# Minibinder mutations against a Candida glabrata protein

The target was a protein encoded on chromosome J of Candida glabrata (Nakaseomyces) strain CBS138.

Target sequence: MGSTKYKEWQYFLLSIRAESDVDHIDEVTWKQAVSNALRKSHGLFGEQIELYWLKIDNKRAIIKCGFADKDILKTALATYISSTELVGSPLVITMEQEASQLNNLFLPEDDKLWFNKIVEIENGD

Starting binder: NKRLEMYIALYFYLENKYNETREYLRALERLGGKPKFREMLKERMEEILRLMEEYEEKIEEEEEKAQ

Folding the sequences together gives this model.
């Protein structure tokens, strides 16, 4: 390898909230909301960036995108408020944390067991 | 400098969206829009401002590199 500073991925801890009190946000809703955010802000180009969903845990999710695409994703999420079509009320997605290494995301103690397992899988351990 | 140009474009895109969201919030306030939705718009505006500050710092850093 000629580069020692190459960053391949950017990892994000996201949260999602609806105007109404919905109990559960399923995987389809999460993926559609993020896809809509990308399309609305950056058109079909934005919608086509590759995203990988590492974990969806109700109103929290961990995803990664290519490091070169991180700013497209960040600006799409920050400017997005959904229509009511997904869950009957507006949704917002908040980027709670980001890092170029998955193990630099901080999660509460109750989540550490499953989080450590996804870190092992991502790093090939 | 393509990176600098990108950060500047993102900054102005965010500023545009901030202003758009603010006008939407003002309209809802006049028409009696739902309090929770108005709160969500305010939170969105705060998030946009945080990102604008981030890109402003990145612009400054790139300009220093160009000196």
């Amino acid at each position: 390898m000629g580069s020692t500073k190459y960053k391949e991925w950017q990892y994000f801890l996201l949260s999602i909230r609806a105007e109404s009190d919905v109990d559960h946000i399923d995987e389809v809703t999460w993926k559609q909301a993020v896809s809509n955010a990308l399309r609305k802000s950056h058109g079909l180009f934005g919608e086509q960036i590759e995203l990988y969903w590492l974990k969806i845990d109700n109103k929290r999710a961990i995803i990664k995108c290519g490091f070169a695409d991180k700013d497209i994703l960040k600006t799409a999420l920050a400017t997005y408020i959904s229509s009511t079509e997904l869950v009957g009320s507006p949704l917002v997605i908040t980027m709670e944390q980001e890092a170029s290494q998955l193990n630099n995301l901080f999660l509460p103690e109750d989540d550490k067991l499953w989080f450590n397992k996804i870190v092992e899988i991502e790093n090939g351990d | 400098n393509k990176r600098l140009e990108m950060y500047i474009a993102l900054y102005f895109y965010l500023e545009n969206k901030y202003n758009e969201t603010r006008e939407y919030l003002r309209a809802l306030e006049r028409l009696g829009g739902k309090p929770k939705f108005r709160e969500m718009l305010k939170e969105r505006m705060e998030e946009i401002l945080r990102l604008m500050e981030e890109y402003e710092e990145k612009i400054e850093e790139e300009e220093e590199k160009a000196q």

Every structure here, and every gain, loss or tie in binding, was computed rather than measured.

## K36R, L41Y, I48L

With K36R, L41Y and I48L in place, the binder appeared in the prediction to fall far below the running best, which was the starting design. On the binder's second helix, K36 had lain against target E19 and formed a salt bridge with D21, while L41 and I48 had packed against target I81 and T79. The variant could not be placed reliably on the target, so its contacts offered no explanation.

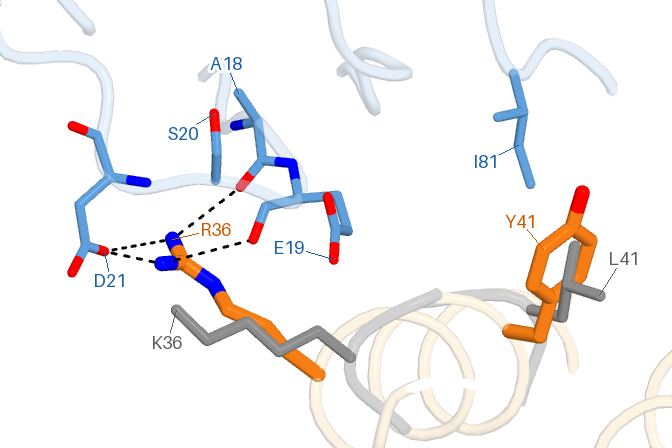
K36R and L41Y near target E19, D21 and I81, with old side chains gray, new ones orange and target residues blue. Here and below, any dashes link polar atoms that lie close in one sampled model; a bond that most other predictions lack is treated as absent in the text.

## Y7N, E54Y, Y55V

Y7N, E54Y and Y55V likely made the binder looser than the running best. Position 54 traded its salt bridge with target K74 for hydrogen bonds to K70 and D71. The short V55 lost the tyrosine's hydrogen bond to target D71 and its packing on D71 and T75, while position 7 stayed marginal. The new tyrosine apparently could not make up for these losses.

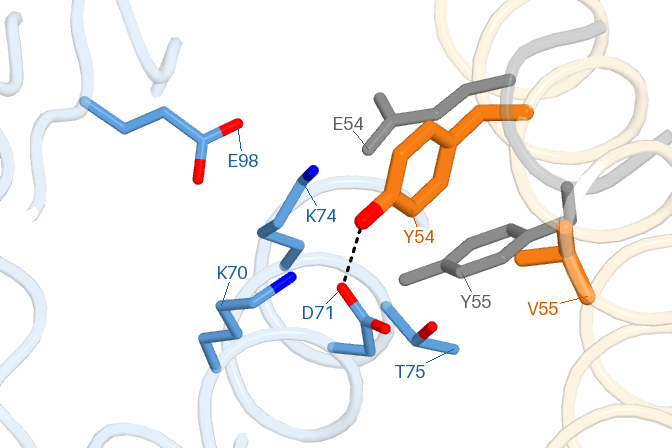
E54Y and Y55V beside target K70, D71, K74 and T75.

## M6L, K17R, R44Q

M6L, K17R and R44Q left predicted binding about the same. R44 had hydrogen-bonded to the target backbone at L77, A78, Y80 and I93, and glutamine kept the bonds to A78 and Y80, suggesting that the full network was dispensable. Binder R17 added a backbone hydrogen bond to target T79 but approached the like-charged K40. L6 made no lasting contact.

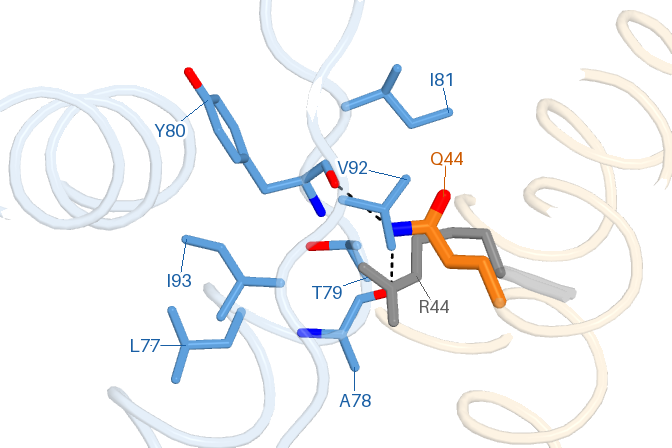
R44Q beside target L77, A78, Y80 and I93.

## Y13T, K17Q, K36R

For Y13T, K17Q and K36R, the computed result was much weaker binding. On the first helix, threonine gave up the packing of Y13 against target S41 and T79, probably for lack of reach. Q17 still touched target T79, and R36 kept the salt bridge to target D21 but no longer packed on E19. Either loss could have contributed.

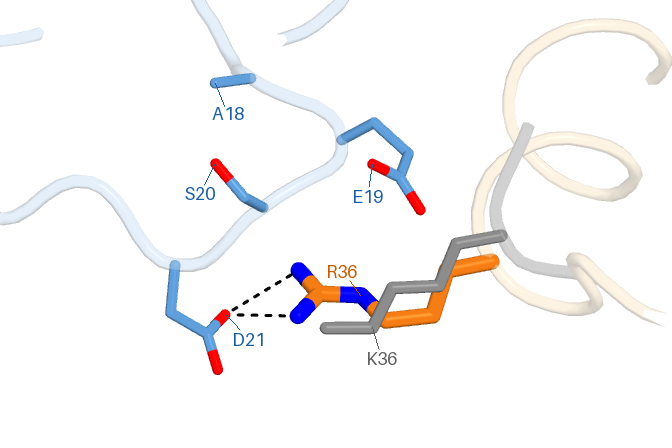
K36R beside target E19 and D21.

## L10M, F37W, R44Q

With L10M, F37W and R44Q made, the binder was expected to bind about equally well. M10 shifted from target D71 to the hydrophobic F45 and I72. The larger W37 left target I81 but spread across A18, E19 and P90 through V92, and Q44 again bonded to the target backbone. The added packing may have been offset by binder K36 losing its hold on target E19 and D21.

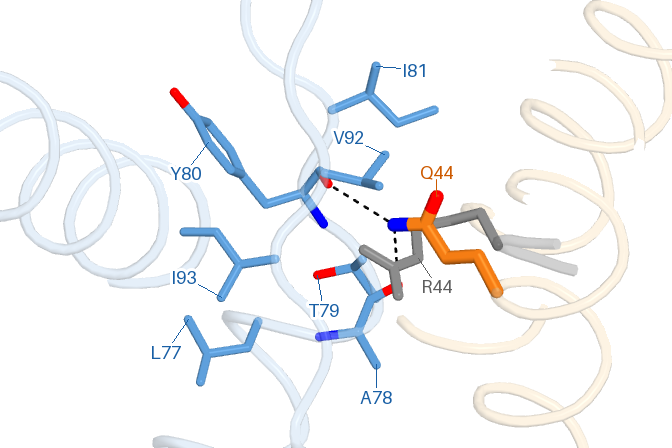
R44Q near target A78, Y80 and V92.

## E47W, I48Y, K58D

Carrying E47W, I48Y and K58D, the modelled binder underperformed the running best. W47 extended from target A78 to T94 and M95, and Y48 added a backbone hydrogen bond to target A78. D58 merely exchanged one like-charged target neighbour, K70, for another, D71. Binder Y13 and L51 lost packing on target S41 and K74, so the bulky rings may have disturbed the fit elsewhere.

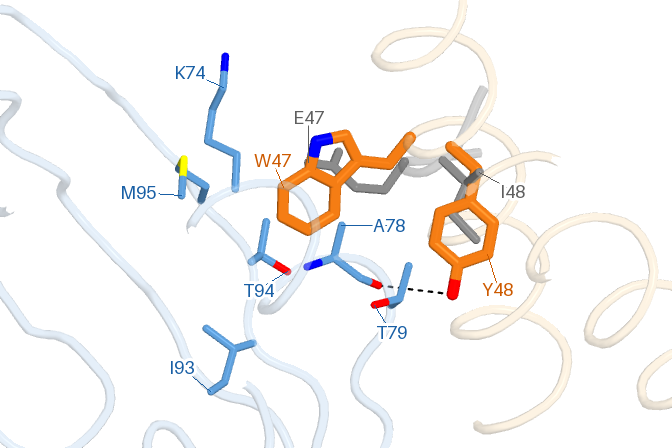
E47W and I48Y against target A78, T79, T94 and M95.

## K34D, E43Q, I48V

K34D, E43Q and I48V likely made the binder far looser than the running best. Neutral Q43 lost the salt bridge to target R17, and V48 only grazed target T79, where isoleucine had packed. In the binder's loop, D34 lost the lysine's faint contact with target E19. Less charge pairing and thinner packing were both plausible causes.

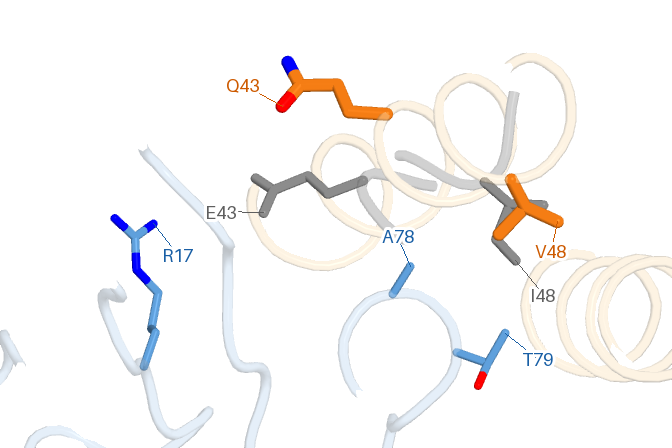
I48V and E43Q near target R17, A78 and T79.

## R30A, R44A, E47Q

R30A, R44A and E47Q made predicted binding stronger, and this variant became the running best. A44 gave up the arginine's backbone hydrogen bonds. Q47, whose predecessor had only packed on target A78, now also lay against T94 and M95 and hydrogen-bonded to the backbone of I93 and M95.

Unlike a charged glutamate, an amide can both donate and accept hydrogen bonds, which suits an exposed strand backbone. Removing the arginine may have made room for it, although the mutations were not tested separately. Position 30 made no steady contact in either form.

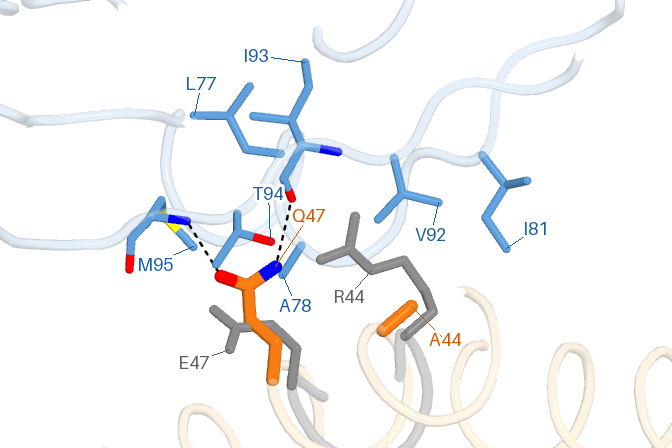
R44A and E47Q beside target A78, I93, T94 and M95.

## L14A, E43W, A44Y

Much weaker binding was computed for L14A, E43W and A44Y. Y44 made extensive contact with target A78 through I81 and with V92. However, A14 lost the leucine's packing on target T75, W43 replaced the salt bridge to target R17 with packing on T94, and binder K36 let go of target A18, E19 and D21. Filling one site apparently did not repay those losses.

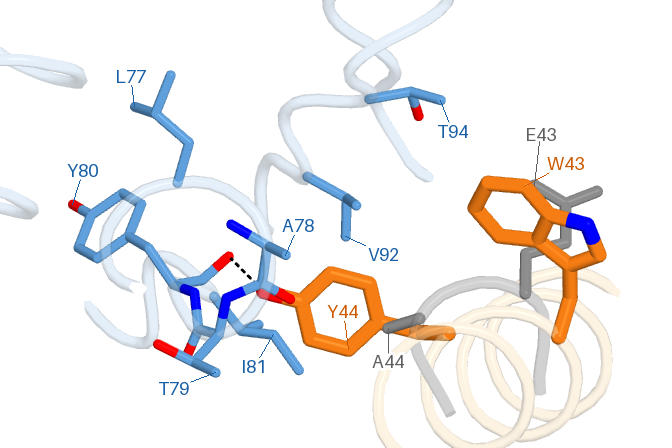
A44Y and E43W near target A78, I81, V92 and T94.

## Y7H, I48R, E54F

Given Y7H, I48R and E54F, the binder was expected to bind far worse. R48 kept the packing on target A78 and T79 and added backbone hydrogen bonds, but it brought a charge to a spot with no acidic partner. F54 lost the salt bridge to target K74, and H7 remained peripheral. Both changes in charge may have been costly.

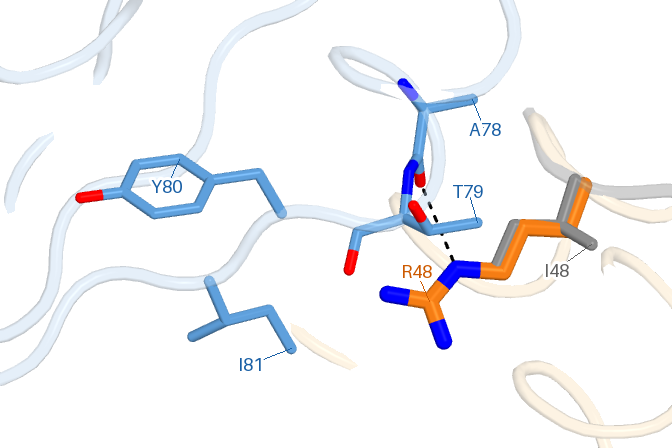
I48R beside target A78 and T79.

## K17Y, E43Y, A44M

With K17Y, E43Y and A44M in place, the binder appeared in the prediction to trail the running best by a wide margin. Y17 gained a backbone hydrogen bond to target T79, and M44 reached target I81. Y43 packed against target R17 and T94 but could not pair with the arginine's charge, a likely cost. Binder Q47 also lost its packing on target A78.

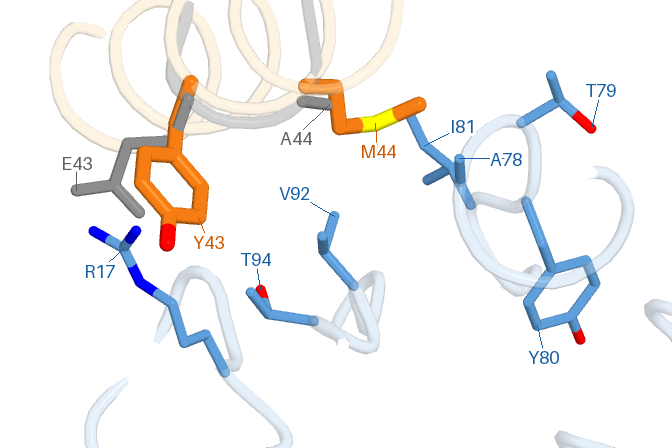
E43Y and A44M near target R17, I81 and T94.

## L10M, K36R, L41M

L10M, K36R and L41M likely made the binder much looser, despite being conservative mutations. M10 and M41 retained the leucines' contacts with target T75 and I81. R36 bonded to the target backbone at A18 and E19 but lost the D21 salt bridge, and binder F37 and Q47 slipped off target I81 and T94. These modest shifts did not fully explain so large a drop.

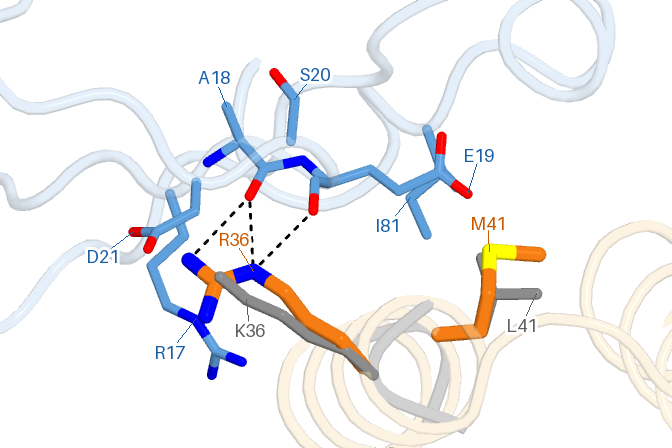
K36R and L41M near target A18, E19, D21 and I81.

## K36S, F37L, E54Y

K36S, F37L and E54Y made predicted binding weaker. S36 hydrogen-bonded to target E19 but had neither the length nor the charge to pair with D21. L37 kept only target E19, losing the ring's packing on I81 and P90, and Y54 gave up the salt bridge to target K74. Any of these losses could have mattered.

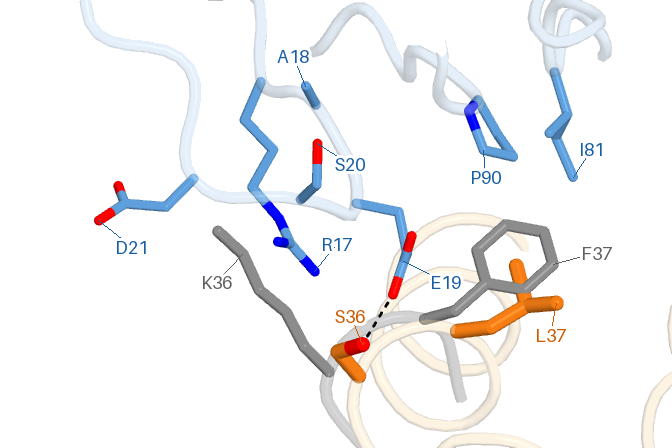
K36S and F37L near target E19, D21, I81 and P90.

## L10K, E43Q, L51E

The computation for L10K, E43Q and L51E gave much weaker binding, with no dependable bound structure. L10 had packed on target T75, L51 on target K74 and A78, and E43 had paired with target R17. Charging both leucine sites while neutralizing the glutamate could have undermined the interface, but there were no new contacts to confirm this.

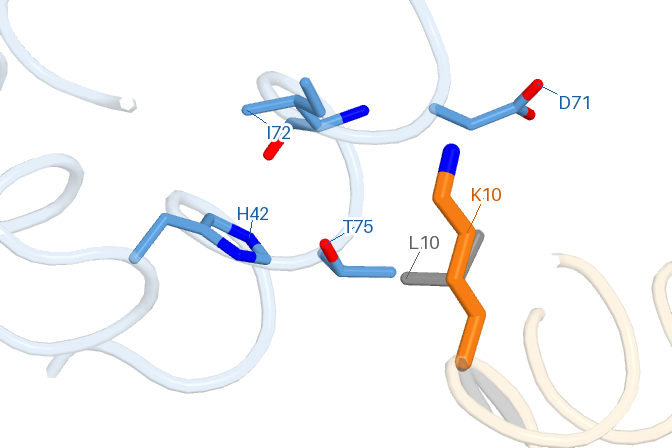
L10K overlaid on the earlier design's pose, near target D71, I72 and T75.

## K17D, A44K, Y55F

With K17D, A44K and Y55F made, the binder was expected to bind about as well as the running best. D17 formed a salt bridge with target K40, and K44 packed on target T79 and I81. F55 stayed against target D71 but lost the hydrogen bond and the T75 contact. Binder Y7 picked up a hydrogen bond to that aspartate, so gains and losses may have cancelled.

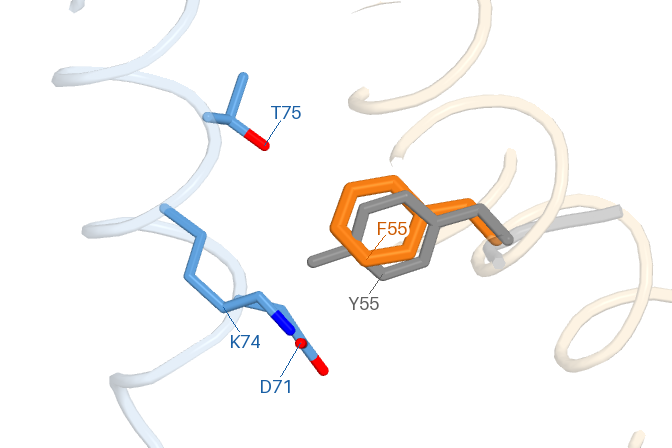
Y55F beside target D71 and T75.

## K34D, K36Y, Q47E

Carrying K34D, K36Y and Q47E, the modelled binder fell far short of the running best. K34 had by now formed a salt bridge with target E19, and aspartate turned this into a meeting of like charges. Y36 bonded to the target backbone but lost D21. E47 kept only its packing on target A78, consistent with the amide being needed to engage the strand at I93 and M95.

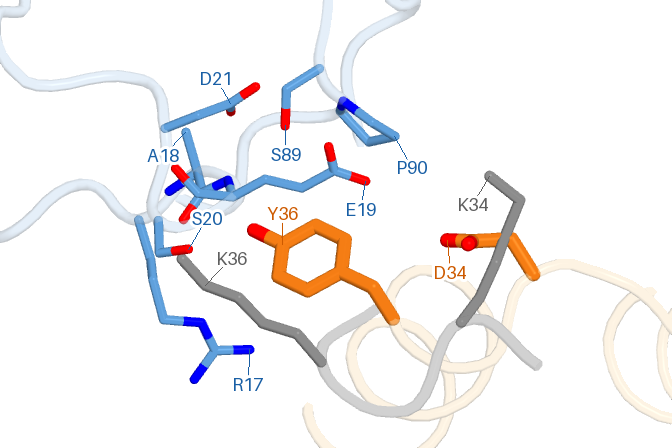
K36Y and K34D near target A18, E19 and D21.

## M6L, Y7L, K34R

M6L, Y7L and K34R likely made the binder tighter, and this variant became the running best. R34 preserved the salt bridge with target E19, while positions 6 and 7 had little target contact before or after. Nearby, binder R3 gained a salt bridge with target D71, though it also approached K70. The leucines may have helped settle the first helix, but the contacts gave no clear cause.

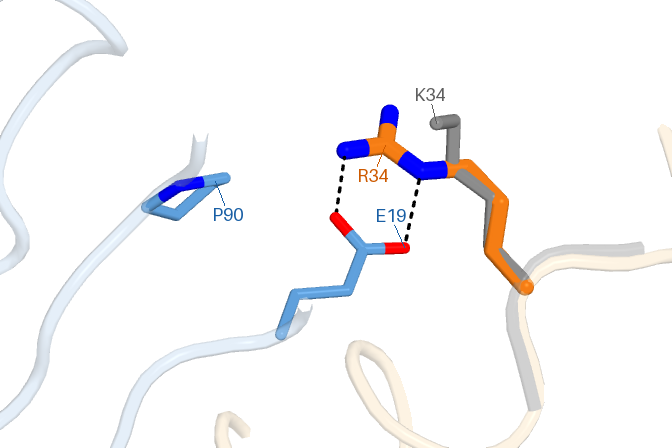
K34R beside target E19 and P90.

## Y13W, K36R, M40V

Y13W, K36R and M40V weakened predicted binding. W13 stayed on target S41 and hydrogen-bonded to T79. R36 lost its links to target A18 and D21. M40 had spanned target R17, A18, E19 and V92, whereas the short, branched valine reached only V92. The grip on this strand and loop had probably loosened.

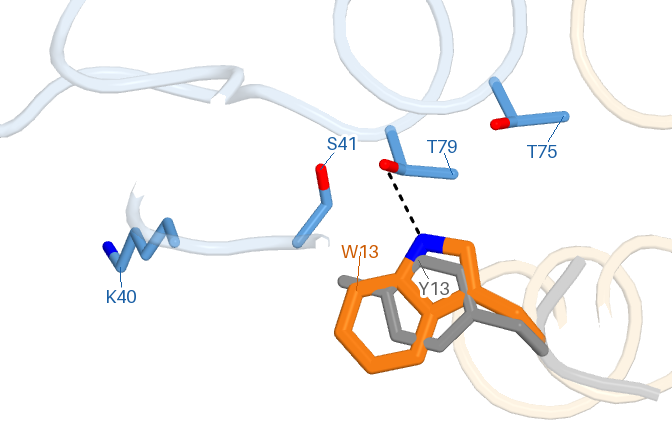
Y13W beside target S41 and T79.

## L10A, E39Y, A44N

For L10A, E39Y and A44N, computed binding was much weaker. A10 lost the leucine's packing on target D71 and T75, and Y39 lost the glutamate's salt bridge with target R17. N44 bonded to the backbone of target A78 and touched I81, but binder Q47 lost its bond to target I93. The new contacts apparently could not compensate.

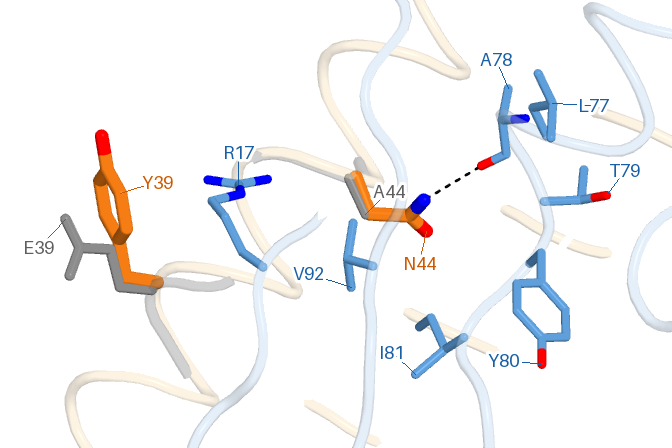
A44N and E39Y near target R17, A78 and I81.

## The final design

The best design overall combined R30A, R44A and E47Q with M6L, Y7L and K34R. It had a confidently modelled interface and was predicted to bind better than the starting binder.

Final sequence: NKRLELLIALYFYLENKYNETREYLRALEALGGRPKFREMLKEAMEQILRLMEEYEEKIEEEEEKAQ

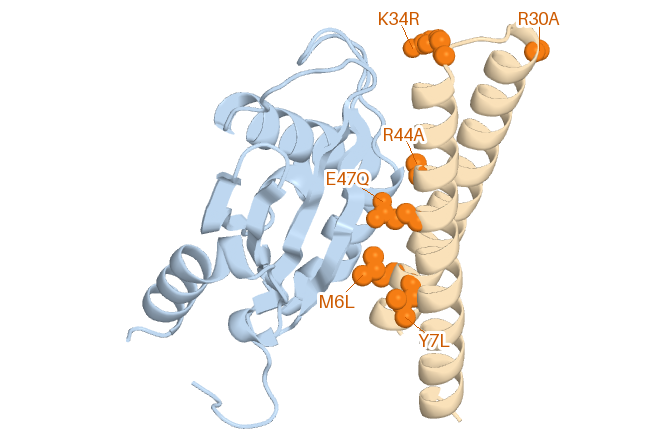
The final complex, with the target pale blue, the binder pale orange and side chains that differ from the start as orange spheres.

## What the predictions favored

Because mutations came in groups, these preferences were inferences. The predictions favored substantial hydrophobic or aromatic side chains against the target's helical face: binder L10, Y13, L14, I48, L51 and Y55, covering target S41 and D71 through T79. Binder F37, M40 and L41 continued this packing over target E19, I81, P90 and V92. Methionine at 10, tryptophan at 37 and phenylalanine at 55 each appeared in a tie.

Around this core, the predictions favored matched charges: binder R34 and K36 for target E19 and D21, E39 and E43 for target R17, and E54 for target K74. They also favored glutamine at 47, bonded to the target's strand backbone, alongside a small alanine at 44, although lysine there appeared in a tie.

The changes to avoid were shrinking or charging the packing residues, putting an acid at 34, and trading salt bridges for aromatic contact. Every variant that replaced binder K36, E43, I48 or E54 was predicted to bind worse, even when the replacement was as similar as arginine for lysine.